The site on 50S ribosomal protein L22 from Candidatus Nasuia deltocephalinicola poses a problem of mixed chemistry. Its helices and loops expose aromatic and aliphatic side chains, which favor burial, beside polar groups that are costly to bury without a partner. All structures and outcomes here were computed, not measured.

Target sequence: MFFYYSFKNINVSLKKIKNFSYIILKFSNYLFEILFYLNFYFNKSSFILKKIFFYVLNDLKNKKKFFLNYYIDSLIFSKGNLYKRFNYRAKGKTDIILKKFCNIFLIIKI

Starting minibinder, 88 residues: SLEEIKKKYEKVVKKIDEEGNIIKVKIDKKRLKELSGLRGEYAEEMLWDQAEQLAYIIVRYLEKEGELIKDVKMKKEKDEIIIEIILQ

The predicted pose of the binder on its target:
Amino acid sequence: MFFYYSFKNINVSLKKIKNFSYIILKFSNYLFEILFYLNFYFNKSSFILKKIFFYVLNDLKNKKKFFLNYYIDSLIFSKGNLYKRFNYRAKGKTDIILKKFCNIFLIIKI
Amino acid sequence: SLEEIKKKYEKVVKKIDEEGNIIKVKIDKKRLKELSGLRGEYAEEMLWDQAEQLAYIIVRYLEKEGELIKDVKMKKEKDEIIIEIILQ
């Protein structure tokens, strides 16, 4: 049985979260174990993944009576929007700050 | 086996006791709080959530070894969180 989740326009670079997710998925594909390990990381990517997986876990609990066997079948990242932000500095200088966004697609298997 | 679980999570699991059909896993609250960087007024709630995650991990491990789980209970004490796993 498969469950599909989509999270669009997450403010993180694709490269950062993809590389971090590879590290985490090397430990386990078991959702509860991944959540447990994410508690010991303090970077932006860990907080994003923890929030996503926690949302998914709560949604699965509401739809299903209760299984402990939730595995990540697929975790797919795609490039989201790119926004320019202008940072106005002293003496007429203007910096361009690029805000990178990412789309995240998740398939949970039972 | 329970020894594999204890070794894998030895940084946060103080002791695993087996008494008949009841397995008690004792979690070190101070150590778990330190490792997860928890501070402030929500620390106790977050420690409880982390212990619950570990309880599910252990239950899954036992089920893969062929055990039948009747019930899982958690108890909060001053220095520990105790996960009680009741086998059939």
């Amino acid at each position: 049985m498969f469950f599909y989740y989509s999270f669009k326009n997450i403010n993180v670079s694709l490269k950062k979260i993809k590389n971090f997710s590879y590290i985490i998925l090397k430990f386990s594909n078991y959702l509860f174990e991944i959540l447990f390990y994410l508690n010991f990381y303090f970077n932006k990517s860990s907080f994003i993944l923890k929030k996503i997986f926690f949302y998914v876990l709560n949604d699965l609990k509401n739809k299903k009576k209760f299984f402990l066997n939730y595995y990540i079948d697929s975790l797919i990242f795609s490039k989201g929007n790119l926004y320019k932000r202008f940072n106005y500095r002293a003496k007429g200088k203007t910096d361009i700050i690029l805000k990178k966004f990412c789309n995240i697609f998740l398939i949970i298997k039972i | 086996s329970l020894e594999e679980i204890k070794k894998k999570y030895e940084k946060v699991v103080k002791k695993i006791d087996e008494e008949g059909n009841i397995i008690k896993v004792k979690i070190d609250k101070k150590r778990l709080k330190e490792l997860s960087g928890l501070r402030g007024e929500y620390a106790e709630e977050m420690l409880w959530d982390q212990a619950e995650q570990l309880a599910y991990i252990i239950v899954r491990y036992l089920e893969k070894e062929g055990e039948l789980i009747k019930d899982v209970k958690m108890k909060k004490e001053k220095d520990e969180i105790i996960i009680e796993i009741i086998l059939q």

At the outset, the binder's first helix met target E33 and F36, and its second covered target N39 and F40. Its third ran along the target from N39 to Y30, L68 and Y71. Substitutions always refer to the binder, and each variant was compared with the current lead, initially this starting design.

## Variant 1: A43V/I57T

The modelled interface improved, and the variant became the current lead. In helix 3, I57 had touched target Y30, F32, E33 and F36. The smaller threonine stayed against E33 and hydrogen-bonded to its backbone, plausibly a better match for a partly polar spot. Position 43 had no lasting target contact before or after, but neither substitution was tested alone.

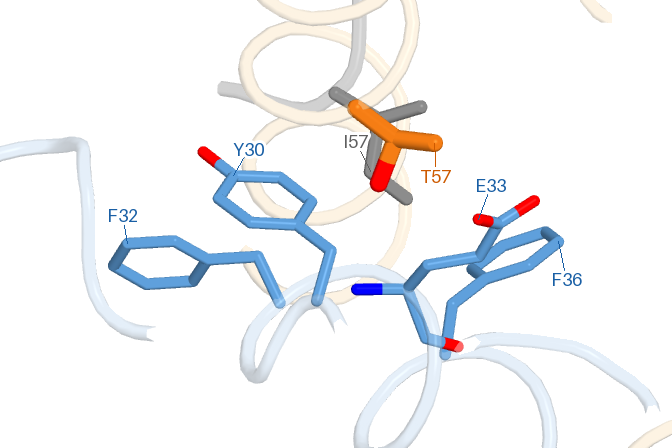
I57T near target Y30, F32, E33 and F36, with the old side chain gray, the new one orange and target residues blue. Only one of the repeated predictions is pictured each time, with dashes for its possible hydrogen bonds; a bond that most other predictions lack is treated as absent in the text.

## Variant 2: G37K/V72I

This pair improved the modelled interface and was carried forward. Loop residue G37 had only grazed target F42, whereas lysine lay against it, perhaps using its methylene chain to cover the ring. Position 72, in strand 3, remained off the interface, and its share of the gain is unknown.

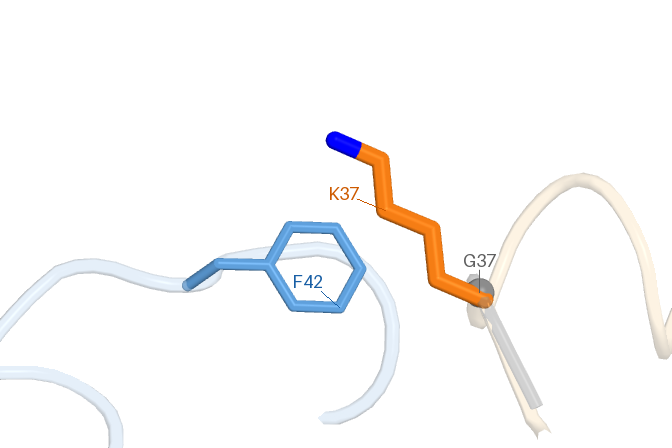
G37K beside target F42.

## Variant 3: Y56E/T57S

The modelled interface deteriorated sharply. In helix 3, Y56 had spanned target F32 and L68, but glutamate reached only F32. Serine touched target F32 and E33 without threonine's backbone hydrogen bond. The binder shifted, and its Y9 lost a hydrogen bond to target E33. A charge on a hydrophobic patch is a likely cost, though serine may have contributed.

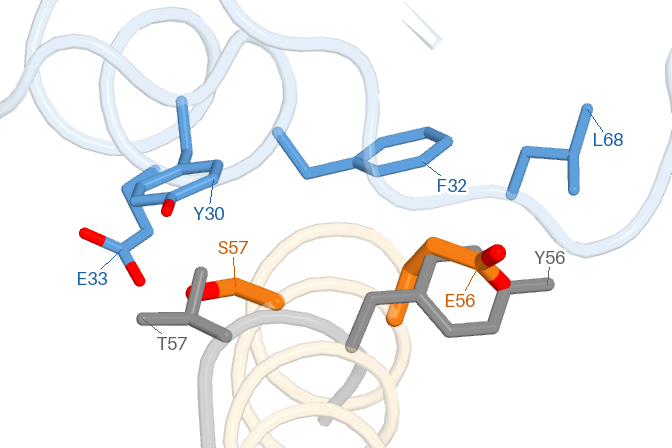
Y56E/T57S with target Y30, F32, E33 and L68.

## Variant 4: K8Y/Y9A

Here the modelled interface deteriorated greatly. In helix 1, K8 had formed a salt bridge with target E33, while Y9 hydrogen-bonded to E33 and touched F36 and Y37. The new Y8 lay against target Y37 and F40, alanine made no lasting contact, and the binder shifted. Removing both partners of the carboxylate together may have outweighed the new aromatic contacts.

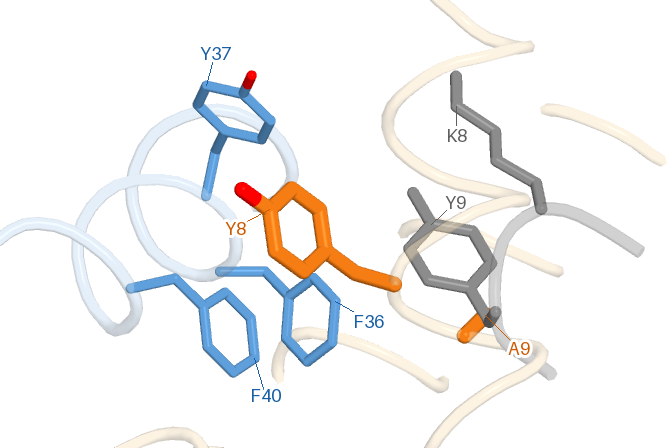
K8Y/Y9A near target F36, Y37 and F40, with the old binder laid onto the new pose.

## Variant 5: L35M

The modelled interface was essentially unchanged, so the current lead stood. Leucine and methionine at this helix 2 position both rested against target F40, suggesting that either nonpolar chain can cover the ring.

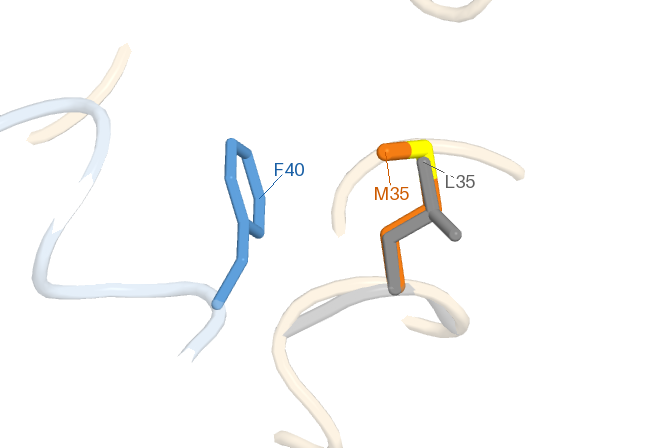
L35M beside target F40.

## Variant 6: R60I

With this substitution the modelled interface improved, giving a new current lead. In helix 3, arginine had touched target Y30, N69 and Y71, hydrogen-bonding to Y71. Isoleucine gave up Y71, kept Y30 and N69, and added target L68. Binder V59 and K64 gained contacts with target L68 and Y30 respectively, and binder K8 gained a hydrogen bond to the target's F27 backbone. A compact hydrophobic side chain probably let the helix settle better against these loops.

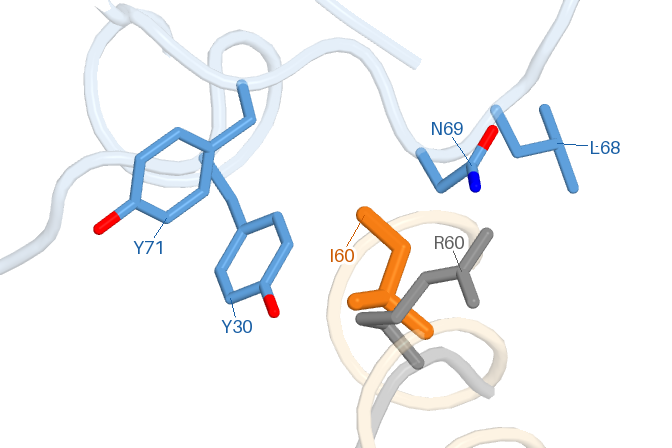
R60I among target Y30, L68, N69 and Y71.

## Variant 7: Y42H

The modelled interface held steady, and the substitution was not kept. Neither ring at this loop position made lasting contact with the target.

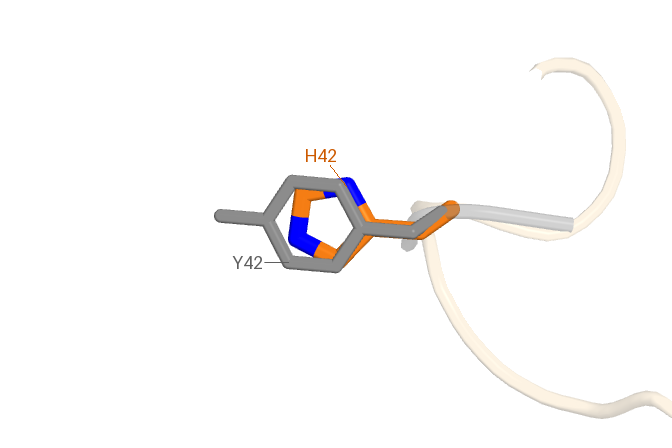
Y42H, with no target residue close enough to be drawn.

## Variant 8: Q50I/Y61H

These helix 3 substitutions left the modelled interface about level and were not adopted. Isoleucine touched target F36 and N39, as glutamine had, and histidine preserved tyrosine's hydrogen bond to target E33. Each seemed to fill the old role, although some contacts disappeared elsewhere, including that of binder L32 with target F36.

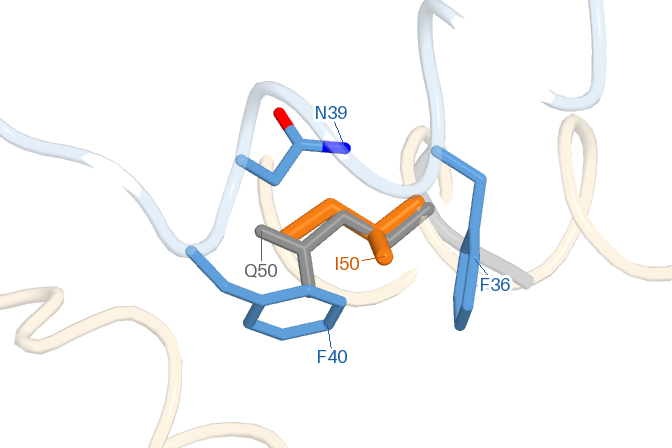
Q50I near target F36, N39 and F40.

## Variant 9: E77G

No appreciable change in the modelled interface followed. Position 77, in strand 3, had no persistent target contact as either glutamate or glycine, and the current lead kept glutamate.

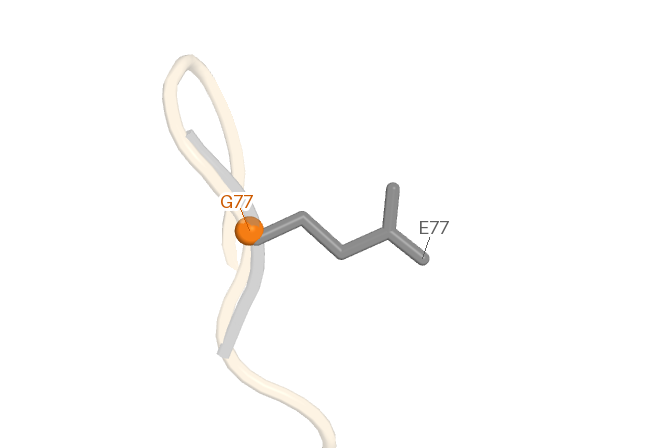
E77G, with no target residue within drawing range.

## Variant 10: Y61H/L68K

The modelled interface stayed much as it was, as did the current lead. Histidine retained both the contact and the hydrogen bond with target E33. Binder position 68, in a loop, did not engage the target, which may explain why a charge was tolerated there.

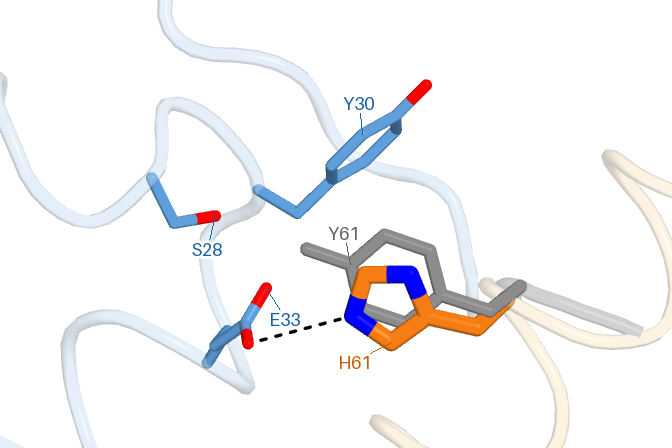
Y61H near target S28, Y30 and E33.

## Variant 11: L54G/Y61R

The modelled interface deteriorated severely. In helix 3, L54 had rested against target F36, which glycine scarcely reached, and binder L32 and Q50 also lost that ring. Arginine replaced tyrosine's hydrogen bond to target E33 with a salt bridge. Uncovering F36 was a plausible cause, but this pair alone could not separate the effects.

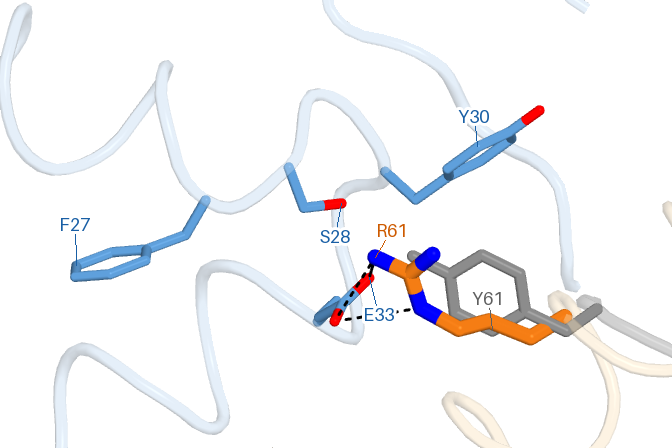
Y61R near target F27, S28, Y30 and E33.

## Variant 12: L32F/Y56L

A large deterioration of the modelled interface resulted. Binder L32, in helix 2, had touched target F36 and F40, and binder Y56 had covered target F32 and L68. The variant could not be placed reliably, so its contacts are unknown. Crowding at 32 or reduced coverage at 56 could be responsible.

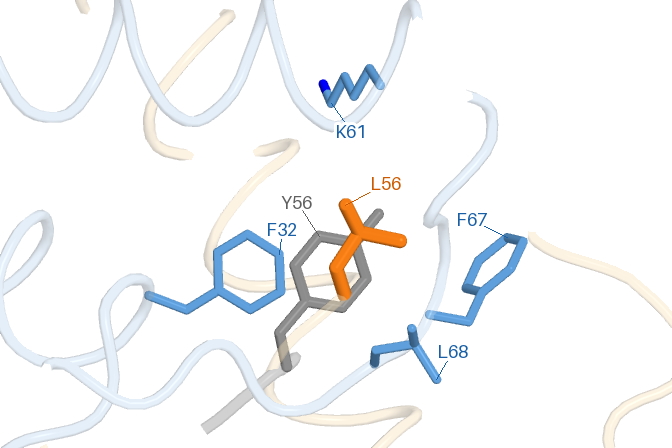
Y56L near target F32, K61, F67 and L68.

## Variant 13: V12W/T57Y

The modelled interface deteriorated markedly. Loop residue V12 had only brushed target F36, whereas tryptophan reached F36, Y37 and F40. Tyrosine at 57 touched target Y30 and E33 and hydrogen-bonded to E33, but threonine's backbone bond was gone. Binder L32 and Q50 lost target F36, suggesting that the added bulk displaced existing contacts.

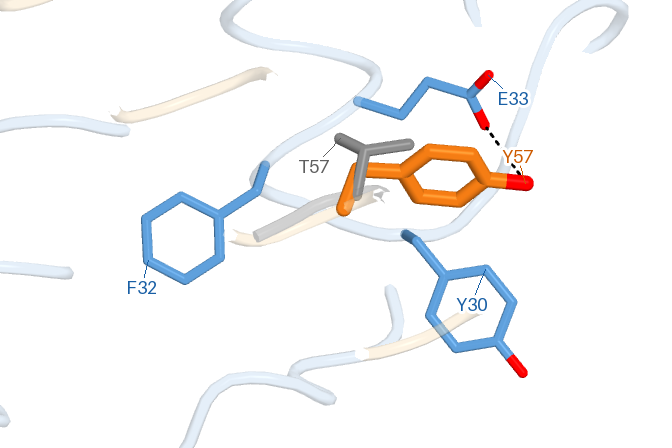
T57Y with target Y30, F32 and E33.

## Variant 14: Y9L/Q50I

On balance the modelled interface was unchanged, and the pair was not kept. Leucine at 9 gave up target E33 and Y37, kept F36 and added F40, while isoleucine at 50 retained F36 and N39. Binder K8 lost its salt bridge, but binder L2 gained target F27, and binder I5 gained target F40 and Y41. Hydrophobic contact along helix 1 may have offset the polar losses.

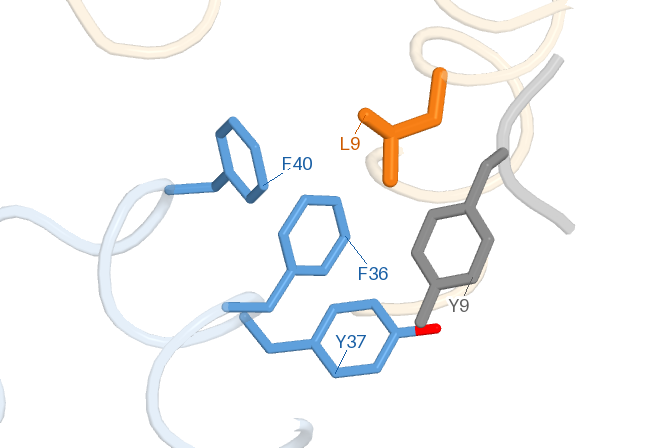
Y9L near target F36, Y37 and F40, with the old binder laid onto the new pose.

## Variant 15: L54G

The modelled interface deteriorated drastically, leaving no dependable binding arrangement. Glycine removes the side chain that covered target F36 and also tends to destabilize helices, so either effect could be at work. This substitution was damaging by itself and could account for the result of L54G/Y61R.

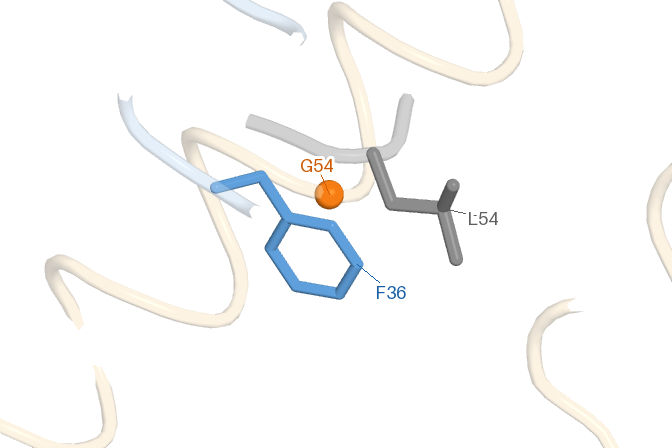
L54G beside target F36.

## Variant 16: Y61H

The modelled interface neither improved nor deteriorated noticeably, and tyrosine was retained. Histidine still touched and hydrogen-bonded to target E33, so either polar ring appeared adequate. Binder K8 lost its bond to the target's F27 backbone at no evident cost.

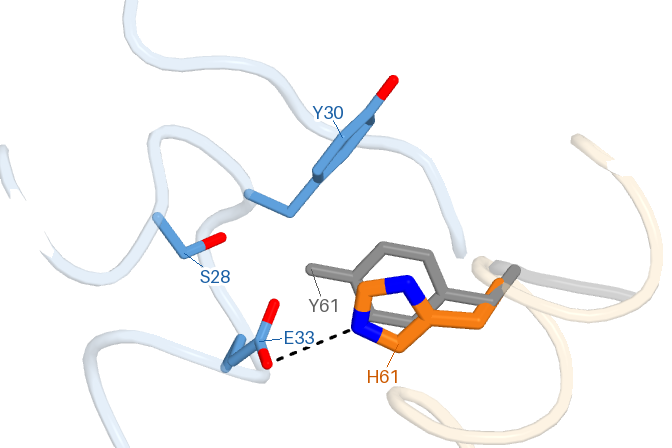
Y61H with target S28, Y30 and E33.

## Variant 17: K8V/Y61Q

This combination made the modelled interface deteriorate steeply. K8 had bonded to target E33 and the F27 backbone and touched Y37, while Y61 had hydrogen-bonded to E33. No reliable placement emerged. Valine cannot reproduce lysine's polar bonds and glutamine lacks a ring, so disturbing two partners of E33 together may have been too costly.

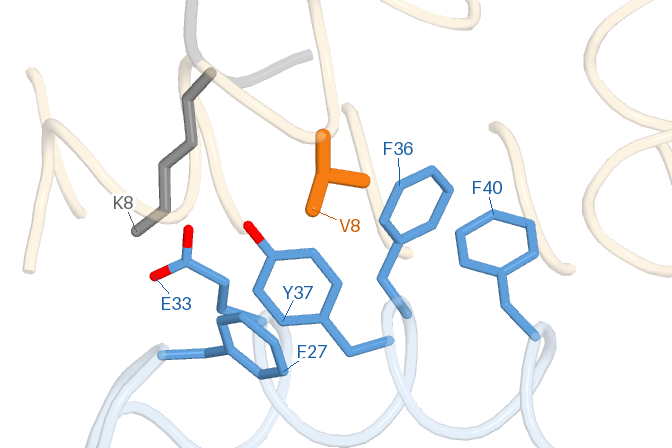
K8V near target F27, E33, F36, Y37 and F40, with the variant laid onto the earlier design's pose.

## Variant 18: Q53K/L54M

The modelled interface deteriorated by a wide margin. In helix 3, Q53 had touched target L35 and F36 and hydrogen-bonded to N39, with L54 also against F36. The binder now sat differently: lysine touched target F2 and formed a salt bridge with D73, and methionine had no lasting contact. The original arrangement apparently depended on one or both replaced residues.

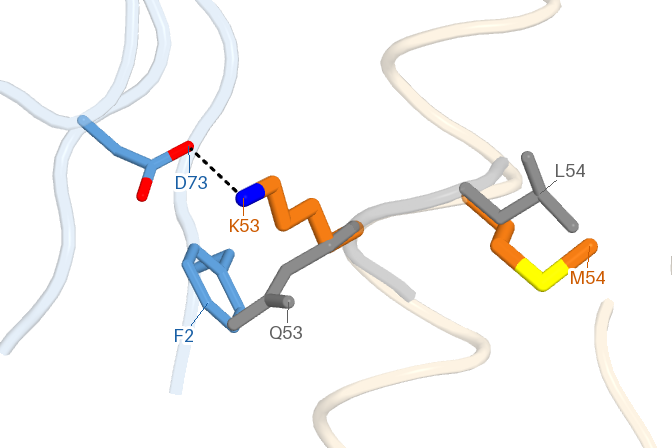
Q53K/L54M with target F2 and D73, the old binder laid onto the new pose.

## What the target wants

The best design was variant 6, which carried G37K/A43V/I57T/R60I/V72I. Its modelled interface was confidently predicted and greatly improved over the start.

Final sequence: SLEEIKKKYEKVVKKIDEEGNIIKVKIDKKRLKELSKLRGEYVEEMLWDQAEQLAYTIVIYLEKEGELIKDIKMKKEKDEIIIEIILQ

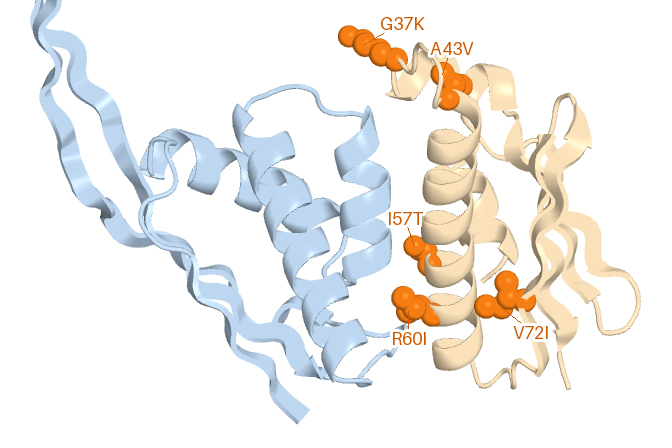
The final complex, with the target pale blue, the binder pale orange and side chains that differ from the start as orange spheres.

The predictions favor nonpolar coverage of the target's rings. Binder L54 and L32 covered target F36, and binder position 35 accepted leucine or methionine against target F40. Binder Y56 spanned target F32 and L68, while isoleucine served better than arginine at binder position 60, beside target Y30 and L68. The evidence is clearest for L54 and I60, where single substitutions isolated the effects. Binder K37 against target F42 is supported only as part of a pair.

The predictions also favor polar partners where the target is polar. Binder Q53 bonded to target N39, and the small T57 to the target's E33 backbone. Binder K8, Y9 and a tyrosine or histidine at 61 served the E33 side chain, although some of those bonds could be traded for hydrophobic contact.

The predictions argue against glycine at binder position 54 and, less certainly because these came in pairs, against replacing Q53 or Y56, adding bulk at 12, 32 or 57, or replacing K8 along with another partner of target E33. Extra contacts or a new salt bridge did not make up for losing the established fit around target F36.